A tyrosine on one of the target's helices stands out in a binding site otherwise rich in leucines, offering both an aromatic face to lie against and a hydroxyl for hydrogen bonds. The target is an ArsR family transcriptional regulator from Campylobacteraceae, possibly just one domain of it, and the binder is a 122-residue nanobody. All structures and binding changes here are computed, with none measured in the lab.

Target sequence: MVLNLTNSLQIYKKLLGEKKVEIIEFLATSPDKYGFINLTIDEICKATNSSKPTVIDTLALLRKKGVMKRIKNGVYKLTL

Starting nanobody: QVQLQESGGGLVQPGGSLTLSCAASGYTPGLKITGWFRQAPGKENEGVAAILMILGLPTYADSVKGRFTISRDNAKDTVYLRMNSLKPEDTAIYYCASLISNPRLRTETDYWGQGTQVTVSS

Structure prediction before any mutation:
């Protein structure tokens, strides 16, 4: 009766691209206890080994979907 | 620790509609994918639909595309499966399940509900 979701992450990697999923995974583990992500674009790039345009596009996607707000440079809040 | 509770199953006529709910409680950090899986008597379990929680991005099995819709309510941490145009072959126990991927801890953890019966019969 217990069943695993073994391939679901790979489906989203194909739909969004592996690097965008990696950035989103990193950001999903980044909020502090108040829900704030205190990371600059450059810090996100370094932590995920990603290009600056890819990080900017990923942050823009999350903001467009209404699940992240930019408070100021280097400070974001998840609004899930 | 995450716990999942399904609800909304029942008996329905062919062509009818049902909406299943999966309410989550508890918290685990990471990328969360929540989905519905079903198992009919004598058949293997199959994935029905999944949603990437942070983006609300759905995926569907081919057998249910156009008939089923997965969605989430961010405020309630609840995932829904709206099932339209139900057929006898949709009869199964439907399970809600979540995968949570945390690359910092190098963990992928799955959580499963207890299941809810959907019966499509005249």
């Amino acid at each position: 009766m217990v069943l695993n979701l073994t391939n679901s992450l790979q489906i989203y990697k194909k739909l969004l691209g592996e690097k965008k999923v990696e950035i989103i995974e990193f950001l999903a583990t980044s909020p502090d206890k108040y829900g704030f992500i205190n990371l600059t674009i450059d810090e996100i790039c370094k932590a995920t080994n990603s290009s600056k345009p890819t990080v900017i596009d990923t942050l823009a996607l999350l903001r467009k979907k209404g699940v992240m707000k930019r408070i100021k440079n280097g400070v974001y809040k998840l609004t899930l | 620790q995450v716990q999942l509770q399904e609800s909304g199953g029942g008996l329905v006529q062919p062509g009818g509609s049902l909406t299943l709910s999966c309410a989550a409680s508890g918290y685990t950090p990471g990328l969360k994918i929540t989905g519905w899986f079903r198992q009919a008597p004598g058949k293997e379990n199959e994935g029905v639909a999944a949603i990437l929680m942070i983006l609300g991005l759905p995926t569907y099995a081919d057998s249910v595309k156009g008939r089923f819709t997965i969605s989430r309510d961010n405020a309630k941490d609840t995932v829904y499966l709206r099932m339209n145009s139900l057929k006898p072959e949709d009869t199964a126990i439907y399970y809600c399940a979540s995968l949570i991927s945390n690359p910092r801890l190098r963990t992928e953890t799955d959580y499963w509900g207890q299941g809810t019966q959907v019966t499509v019969s005249s």

Numbering runs sequentially along each chain, not by an antibody scheme. At the start, the binder's CDR2 surrounds that tyrosine, target Y12, and reaches a patch around target L61 and L62. CDR1 touches target S8, L9, Y12, I24 and E25, while CDR3 meets target L5, E25 and T29. Each variant is compared with the parent sequence, the best design up to that point.

L57I changes a CDR2 leucine that lies against target Y12 and L16 and hydrogen bonds to Y12 through its backbone. The variant ranks higher and becomes the parent sequence. Isoleucine keeps the same contacts, and binder R104, far along the chain, picks up target S30. The local contacts do not explain the gain.

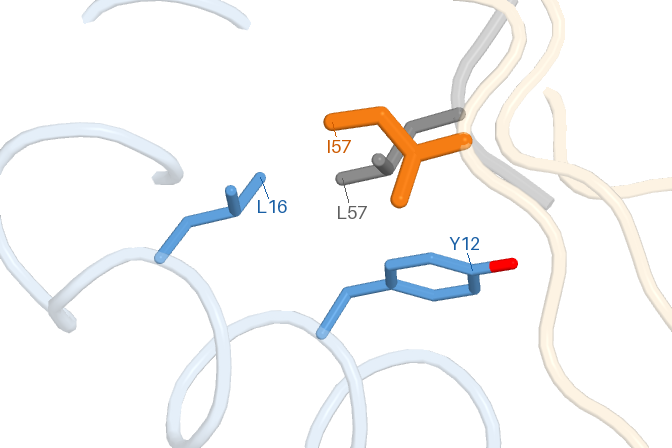
L57I beside target Y12 and L16, with the old side chain in gray, the new one in orange and target residues in blue. Dashes in these pictures mark polar contacts in a single prediction; the description keeps to bonds found in a majority of the models.

In CDR3, P103V replaces a proline resting on target E25. The calculation has no real preference, so proline stays. Valine adds contact with target F26 and a backbone hydrogen bond to E25, plausibly because it has the amide hydrogen that proline lacks. Those additions may be offset by the loss of proline's rigidity.

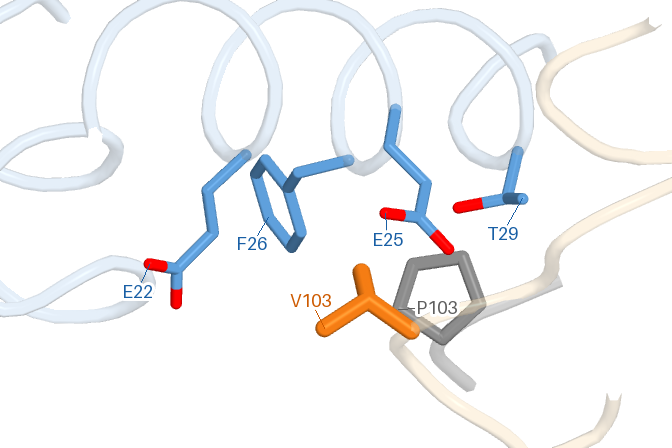
P103V with target E22, E25, F26 and T29.

Next door, R104L removes a CDR3 arginine that touches target F26, T29 and S30 and hydrogen bonds to the latter two. This variant ranks level with the parent sequence and is not kept. Leucine still covers F26 and T29 but makes no hydrogen bonds, suggesting that the arginine's polar contacts add little to predicted binding.

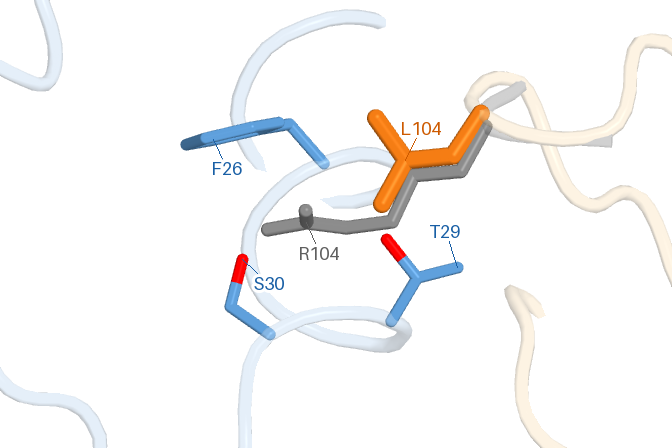
R104L with target F26, T29 and S30.

D110N alters a CDR3 aspartate that sits against target L5. It outperforms the parent sequence in silico and is carried forward. Asparagine touches the same leucine, while binder R104 no longer leans on target S30. The two side chains are nearly the same shape, so the likely benefit is the removal of a negative charge from beside a hydrophobic residue.

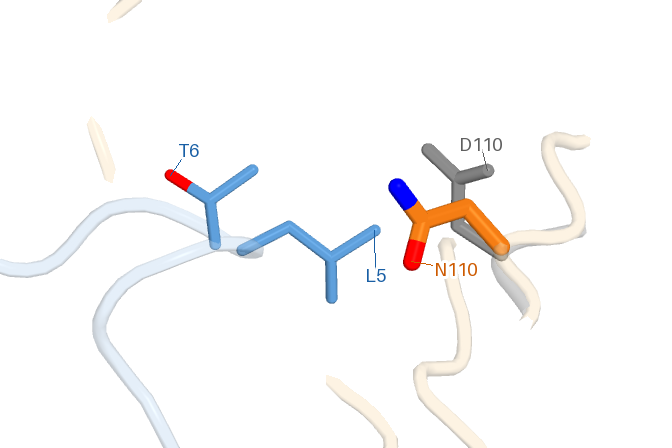
D110N with target L5 and T6.

The CDR1 mutation I33R replaces an isoleucine nestled against target S8, L9 and Y12. The variant ranks far lower and is dropped. The complex cannot be modelled with confidence, so there are no new contacts to interpret. A long, charged side chain probably has no place on this largely nonpolar stretch of helix.

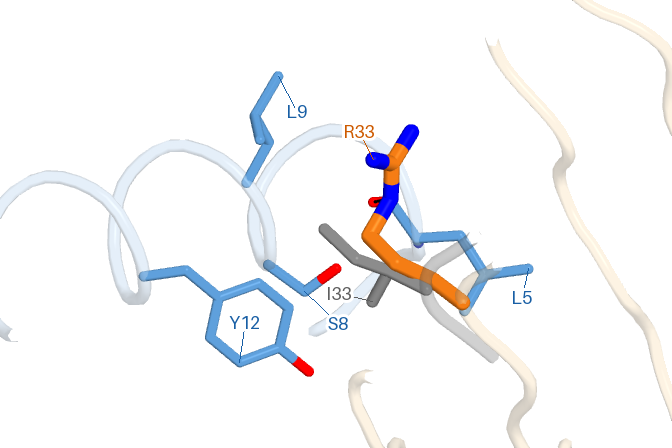
I33R with target L5, S8, L9 and Y12.

A50W enlarges a CDR2 alanine that touches target L3 and hydrogen bonds to Y12 through its backbone. The calculation strongly disfavors it, and alanine remains. Tryptophan retains both contacts and reaches target N4 and S8, while binder T59 trades its packing against Y12 for a hydrogen bond. The large ring may disturb the fit around the tyrosine by more than its extra contacts repay.

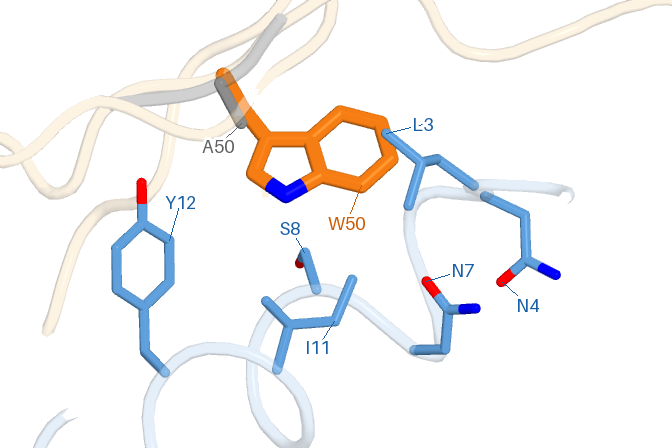
A50W with target L3, N4, N7, S8, I11 and Y12.

S101W puts a tryptophan in place of the CDR3 serine that hydrogen bonds to target E25. By the score it is far inferior, and it is set aside. Tryptophan still bonds to E25 and also touches target L9, but three other contacts disappear: binder L31 with target I24, binder A50 with target L3, and binder N102 with target T29. Such scattered losses suggest that the bulk shifts the nanobody on the site.

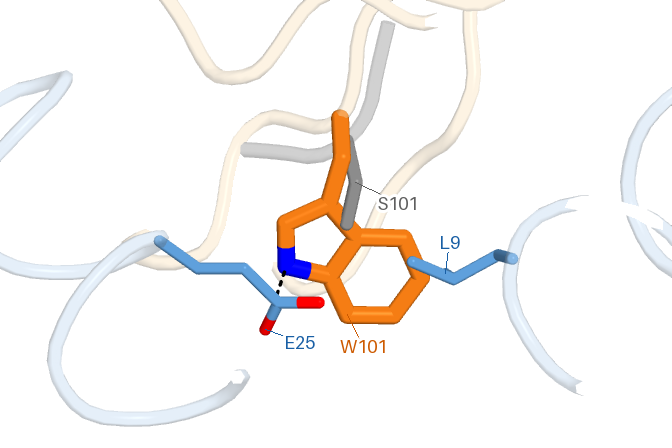
S101W with target L9 and E25.

One variant combines T59I, at a CDR2 threonine lying on target Y12, with P103I, at the CDR3 proline on target E25. It ranks higher, and both mutations enter the parent sequence. Binder I59 now covers target I11 as well as Y12. Binder I103 spans target E22, E25 and F26, and its backbone and that of binder N102 both hydrogen bond to E25; binder R104 again leans on target S30. Broader hydrophobic coverage is a plausible reason, though neither mutation can be credited alone.

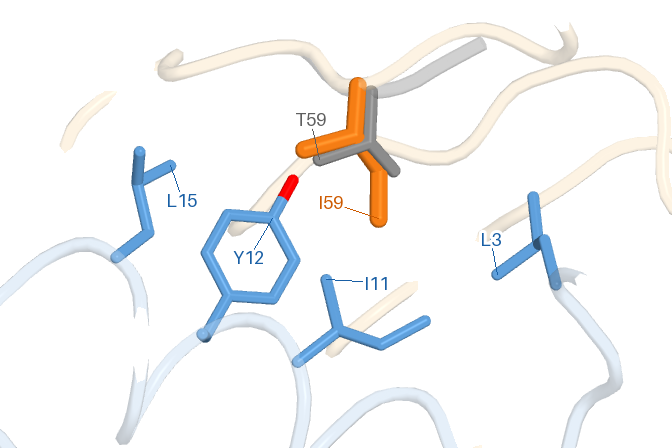
T59I with target L3, I11, Y12 and L15.

I33Q and L55I are made together. The CDR1 isoleucine contacts target S8, L9 and Y12, and the CDR2 leucine sits against target L61, L62 and K65. The pair underperforms badly in silico and is discarded. Glutamine keeps all three neighbors and adds hydrogen bonds to S8 and the backbone of L9, whereas isoleucine at 55 only grazes target L16, L62, K65 and V67. Binder A50 also loses target L3. Either the polar group at 33 or the looser fit at 55 could be responsible.

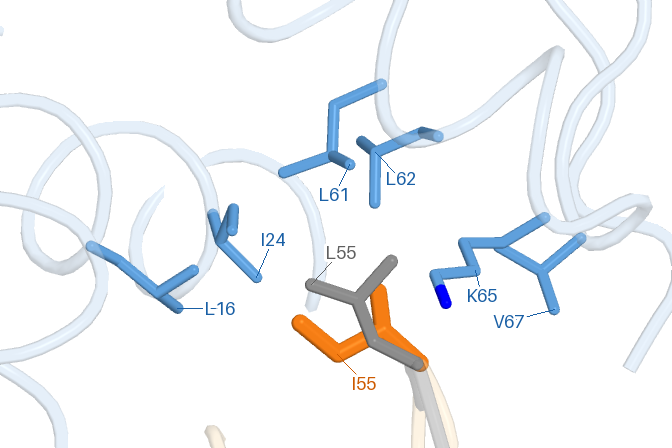
L55I with target L16, I24, L61, L62, K65 and V67.

L55P changes that same leucine on target L61, L62 and K65, this time alongside N110I at the asparagine next to target L5. This variant ranks much lower, and neither mutation is kept. Both new residues retain their predecessors' partners. Elsewhere binder I54 gains target L80, but binder A97, I103 and R104 lose their packing on target L5, F26 and S30, respectively. Proline may strain CDR2, or isoleucine may crowd L5; the two effects cannot be separated.

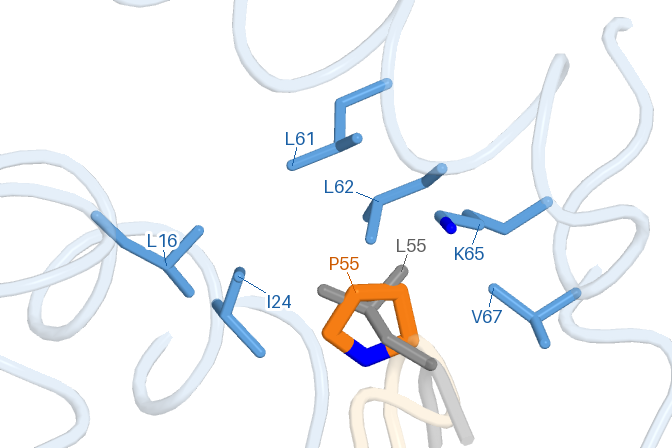
L55P with target L16, I24, L61, L62, K65 and V67.

L99G strips the side chain from a CDR3 leucine in contact with target L5. It is heavily disfavored by the calculation, so leucine stays. Glycine hardly reaches L5, and binder A50 loses target L3. The mutation likely leaves a gap in the hydrophobic cluster around L5, and it may also make CDR3 more flexible.

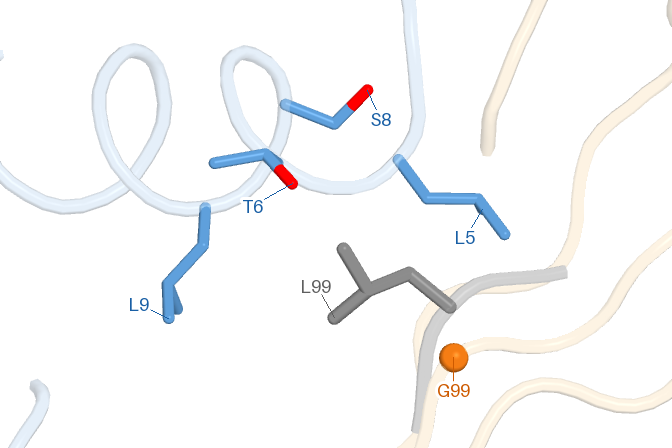
L99G with target L5, T6, S8 and L9.

Two CDR1 mutations come together in P29S and I33T. The proline only brushes target T29, while the isoleucine lies on target S8, L9 and Y12. The variant is inferior by the score and is not adopted. Serine remains at the fringe, near target A28 and T29, and threonine keeps just faint contact with S8 and Y12. Lost hydrophobic packing at 33 would fit the other variants there, although a looser loop without the proline could contribute.

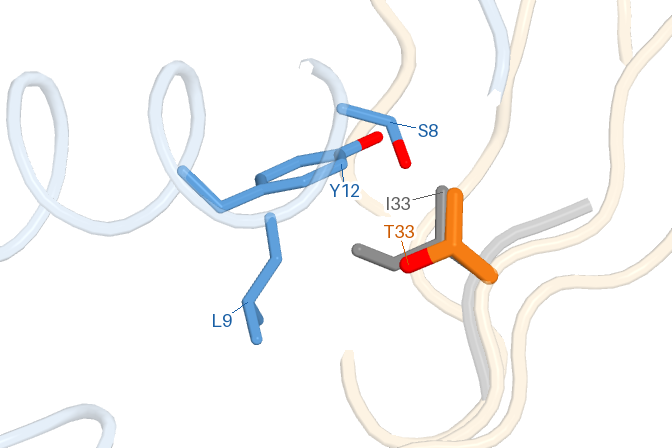
I33T with target S8, L9 and Y12.

I54V trims one carbon from a CDR2 isoleucine that meets target I24, L62 and V67. The variant ranks far below the parent sequence, which is left unchanged. Valine loses all three partners and instead touches target Y12 and L80, with a backbone hydrogen bond to Y12. The loop appears to settle differently when this side chain is too short to fill the hydrophobic patch.

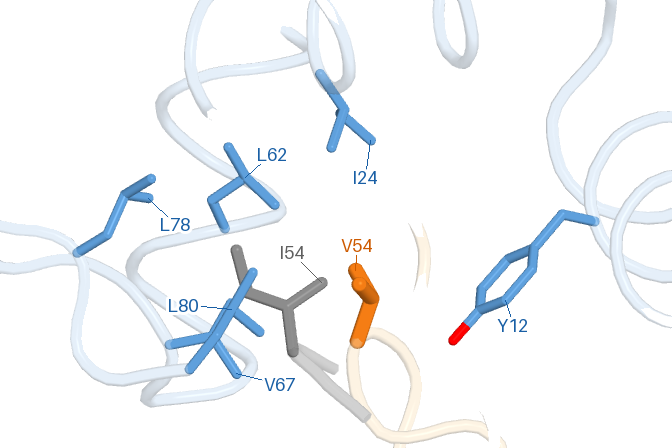
I54V with target Y12, I24, L62, V67, L78 and L80.

Also in CDR2, I51V is paired with L55F. The isoleucine makes only glancing contact with target Y12, and the leucine rests on target L61, L62 and K65. In silico the combination underperforms by a wide margin and is dropped. Valine has no consistent target contact, while phenylalanine adds target L16 and I24. Binder I54 gains target L80, but binder A50 loses target L3 and binder R104 its packing on target S30. The ring may be an awkward fit, or valine may support the loop less well.

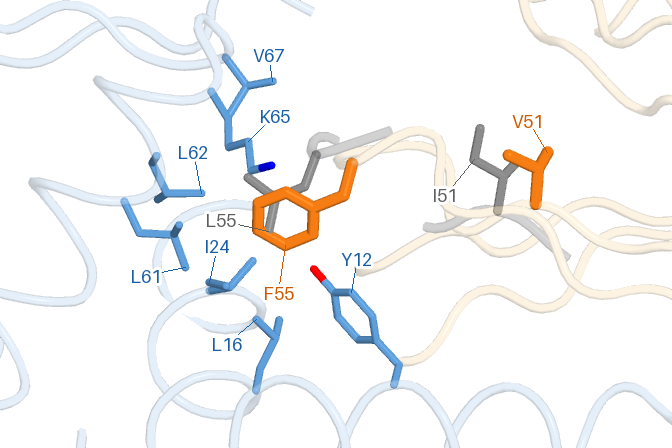
L55F and I51V with target Y12, L16, I24, L61, L62, K65 and V67.

L55F is then made alone, again replacing the leucine on target L61, L62 and K65. It ranks lower, though less severely than the pair, and leucine is retained. Phenylalanine keeps those partners and adds target L16, I24 and V67, so shape seems to matter more here than the extent of contact. The comparison also suggests that I51V carries a cost of its own in the pair, perhaps through the conformation of CDR2.

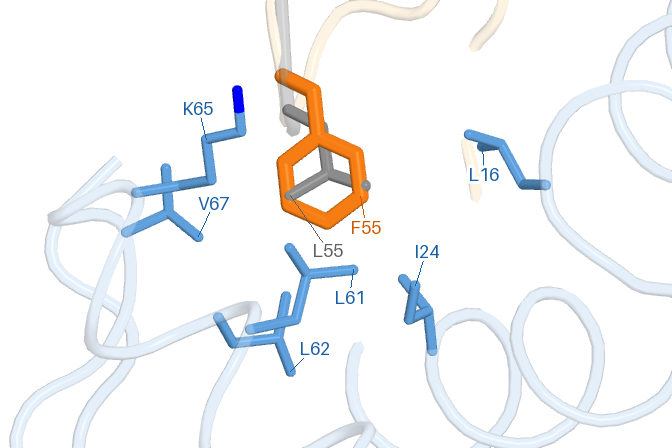
L55F with target L16, I24, L61, L62, K65 and V67.

P58D changes a CDR2 proline at the edge of target Y12, and the accompanying S101K replaces the serine bonded to target E25. The calculation strongly disfavors this variant, and both mutations are discarded. Aspartate stays peripheral. Lysine forms a salt bridge with E25 but also comes close to the like charge of target K13. Binder N102 loses its backbone bond to E25, and binder A50 and A97 lose target L3 and L5, while binder I54 and I59 gain target L80 and S8. Repulsion and bulk at 101 may outweigh the salt bridge, but losing the proline could also matter.

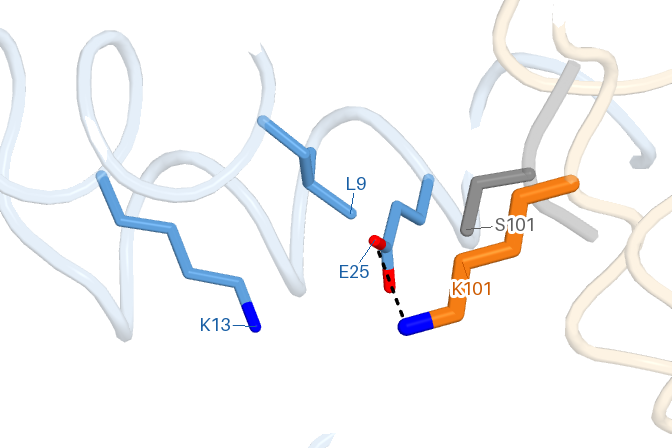
S101K with target L9, K13 and E25.

I33D brings a negative charge to the CDR1 position where isoleucine contacts target S8, L9 and Y12. The variant is far inferior by the score, so isoleucine stays. As with arginine, no reliable binding arrangement emerges. Since both charges fare so poorly, the likely problem is burying any charge against this surface.

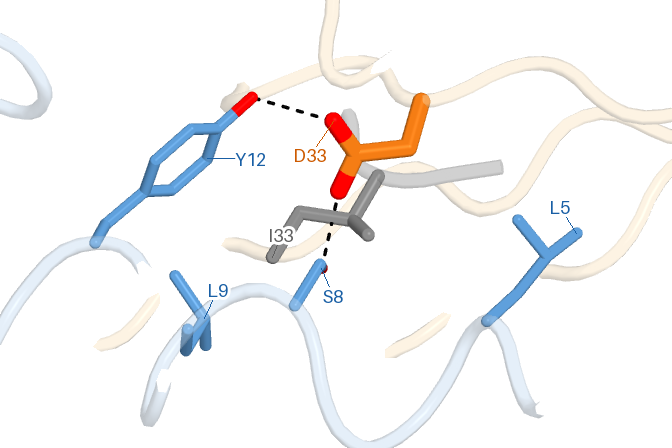
I33D with target L5, S8, L9 and Y12.

I57L restores the original leucine in place of the CDR2 isoleucine, which lies on target Y12 and L16 and has a backbone bond to Y12. The two rank about equally, and the parent sequence keeps isoleucine. Leucine makes the same contacts, although binder L55 loses target L62. The earlier advantage of isoleucine may therefore depend on the rest of the sequence, or may not be robust.

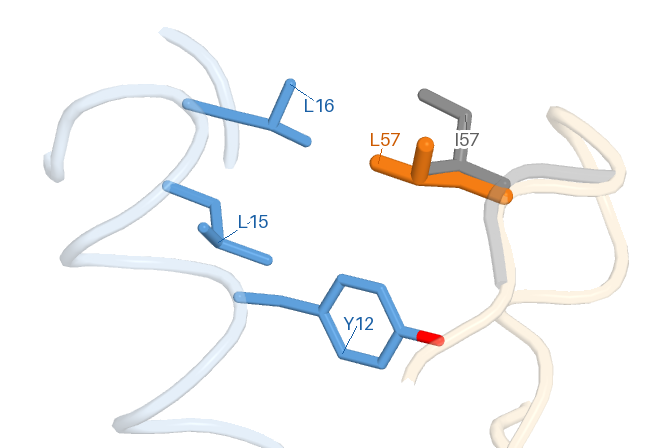
I57L with target Y12, L15 and L16.

The best design carries L57I, T59I, P103I and D110N. It ranks far higher than the starting nanobody, and its interface is predicted with confidence.

Final sequence: QVQLQESGGGLVQPGGSLTLSCAASGYTPGLKITGWFRQAPGKENEGVAAILMILGIPIYADSVKGRFTISRDNAKDTVYLRMNSLKPEDTAIYYCASLISNIRLRTETNYWGQGTQVTVSS

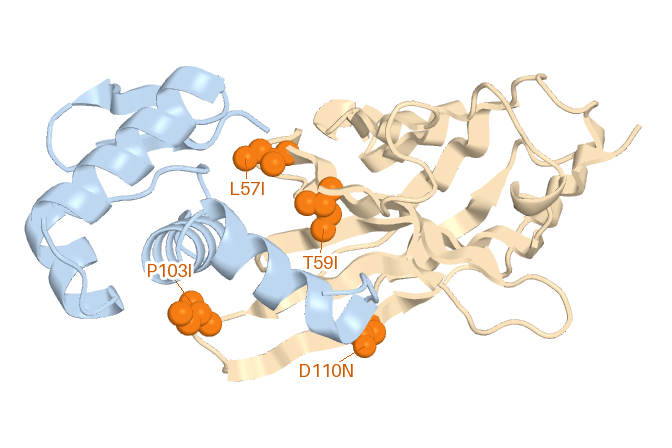
The final complex, with the target in pale blue, the binder in pale orange and the side chains that differ from the start as orange spheres.

The predictions favor a binder that surrounds target Y12 with closely fitting aliphatic side chains. That means isoleucine at binder position 33, a small alanine at 50, and leucine or isoleucine at 57, with the backbone at 50, 52 and 57 hydrogen bonding to the tyrosine. The patch formed by target I24, L61, L62, K65 and V67 is best served by binder I54 and L55, where even a similar hydrophobic residue can lower predicted binding. Target L5, enclosed by binder F37, A97, L99, N110 and W112, favors a full hydrophobic side chain at 99 and neutral asparagine over aspartate at 110.

At target E25, the calculation prefers a small hydrogen-bonding serine at binder position 101, and the best design adds backbone bonds from 102 and 103. Isoleucines at 59 and 103 are favored as a pair, extending coverage to target I11, E22 and F26, while position 104 accepts arginine or leucine. The predictions argue against charge, and probably polarity in general, at 33, against bulky residues at 50 and 101, and against shortening 54 or 99. On this target, extra contacts or hydrogen bonds are not expected to help when they disturb the existing fit.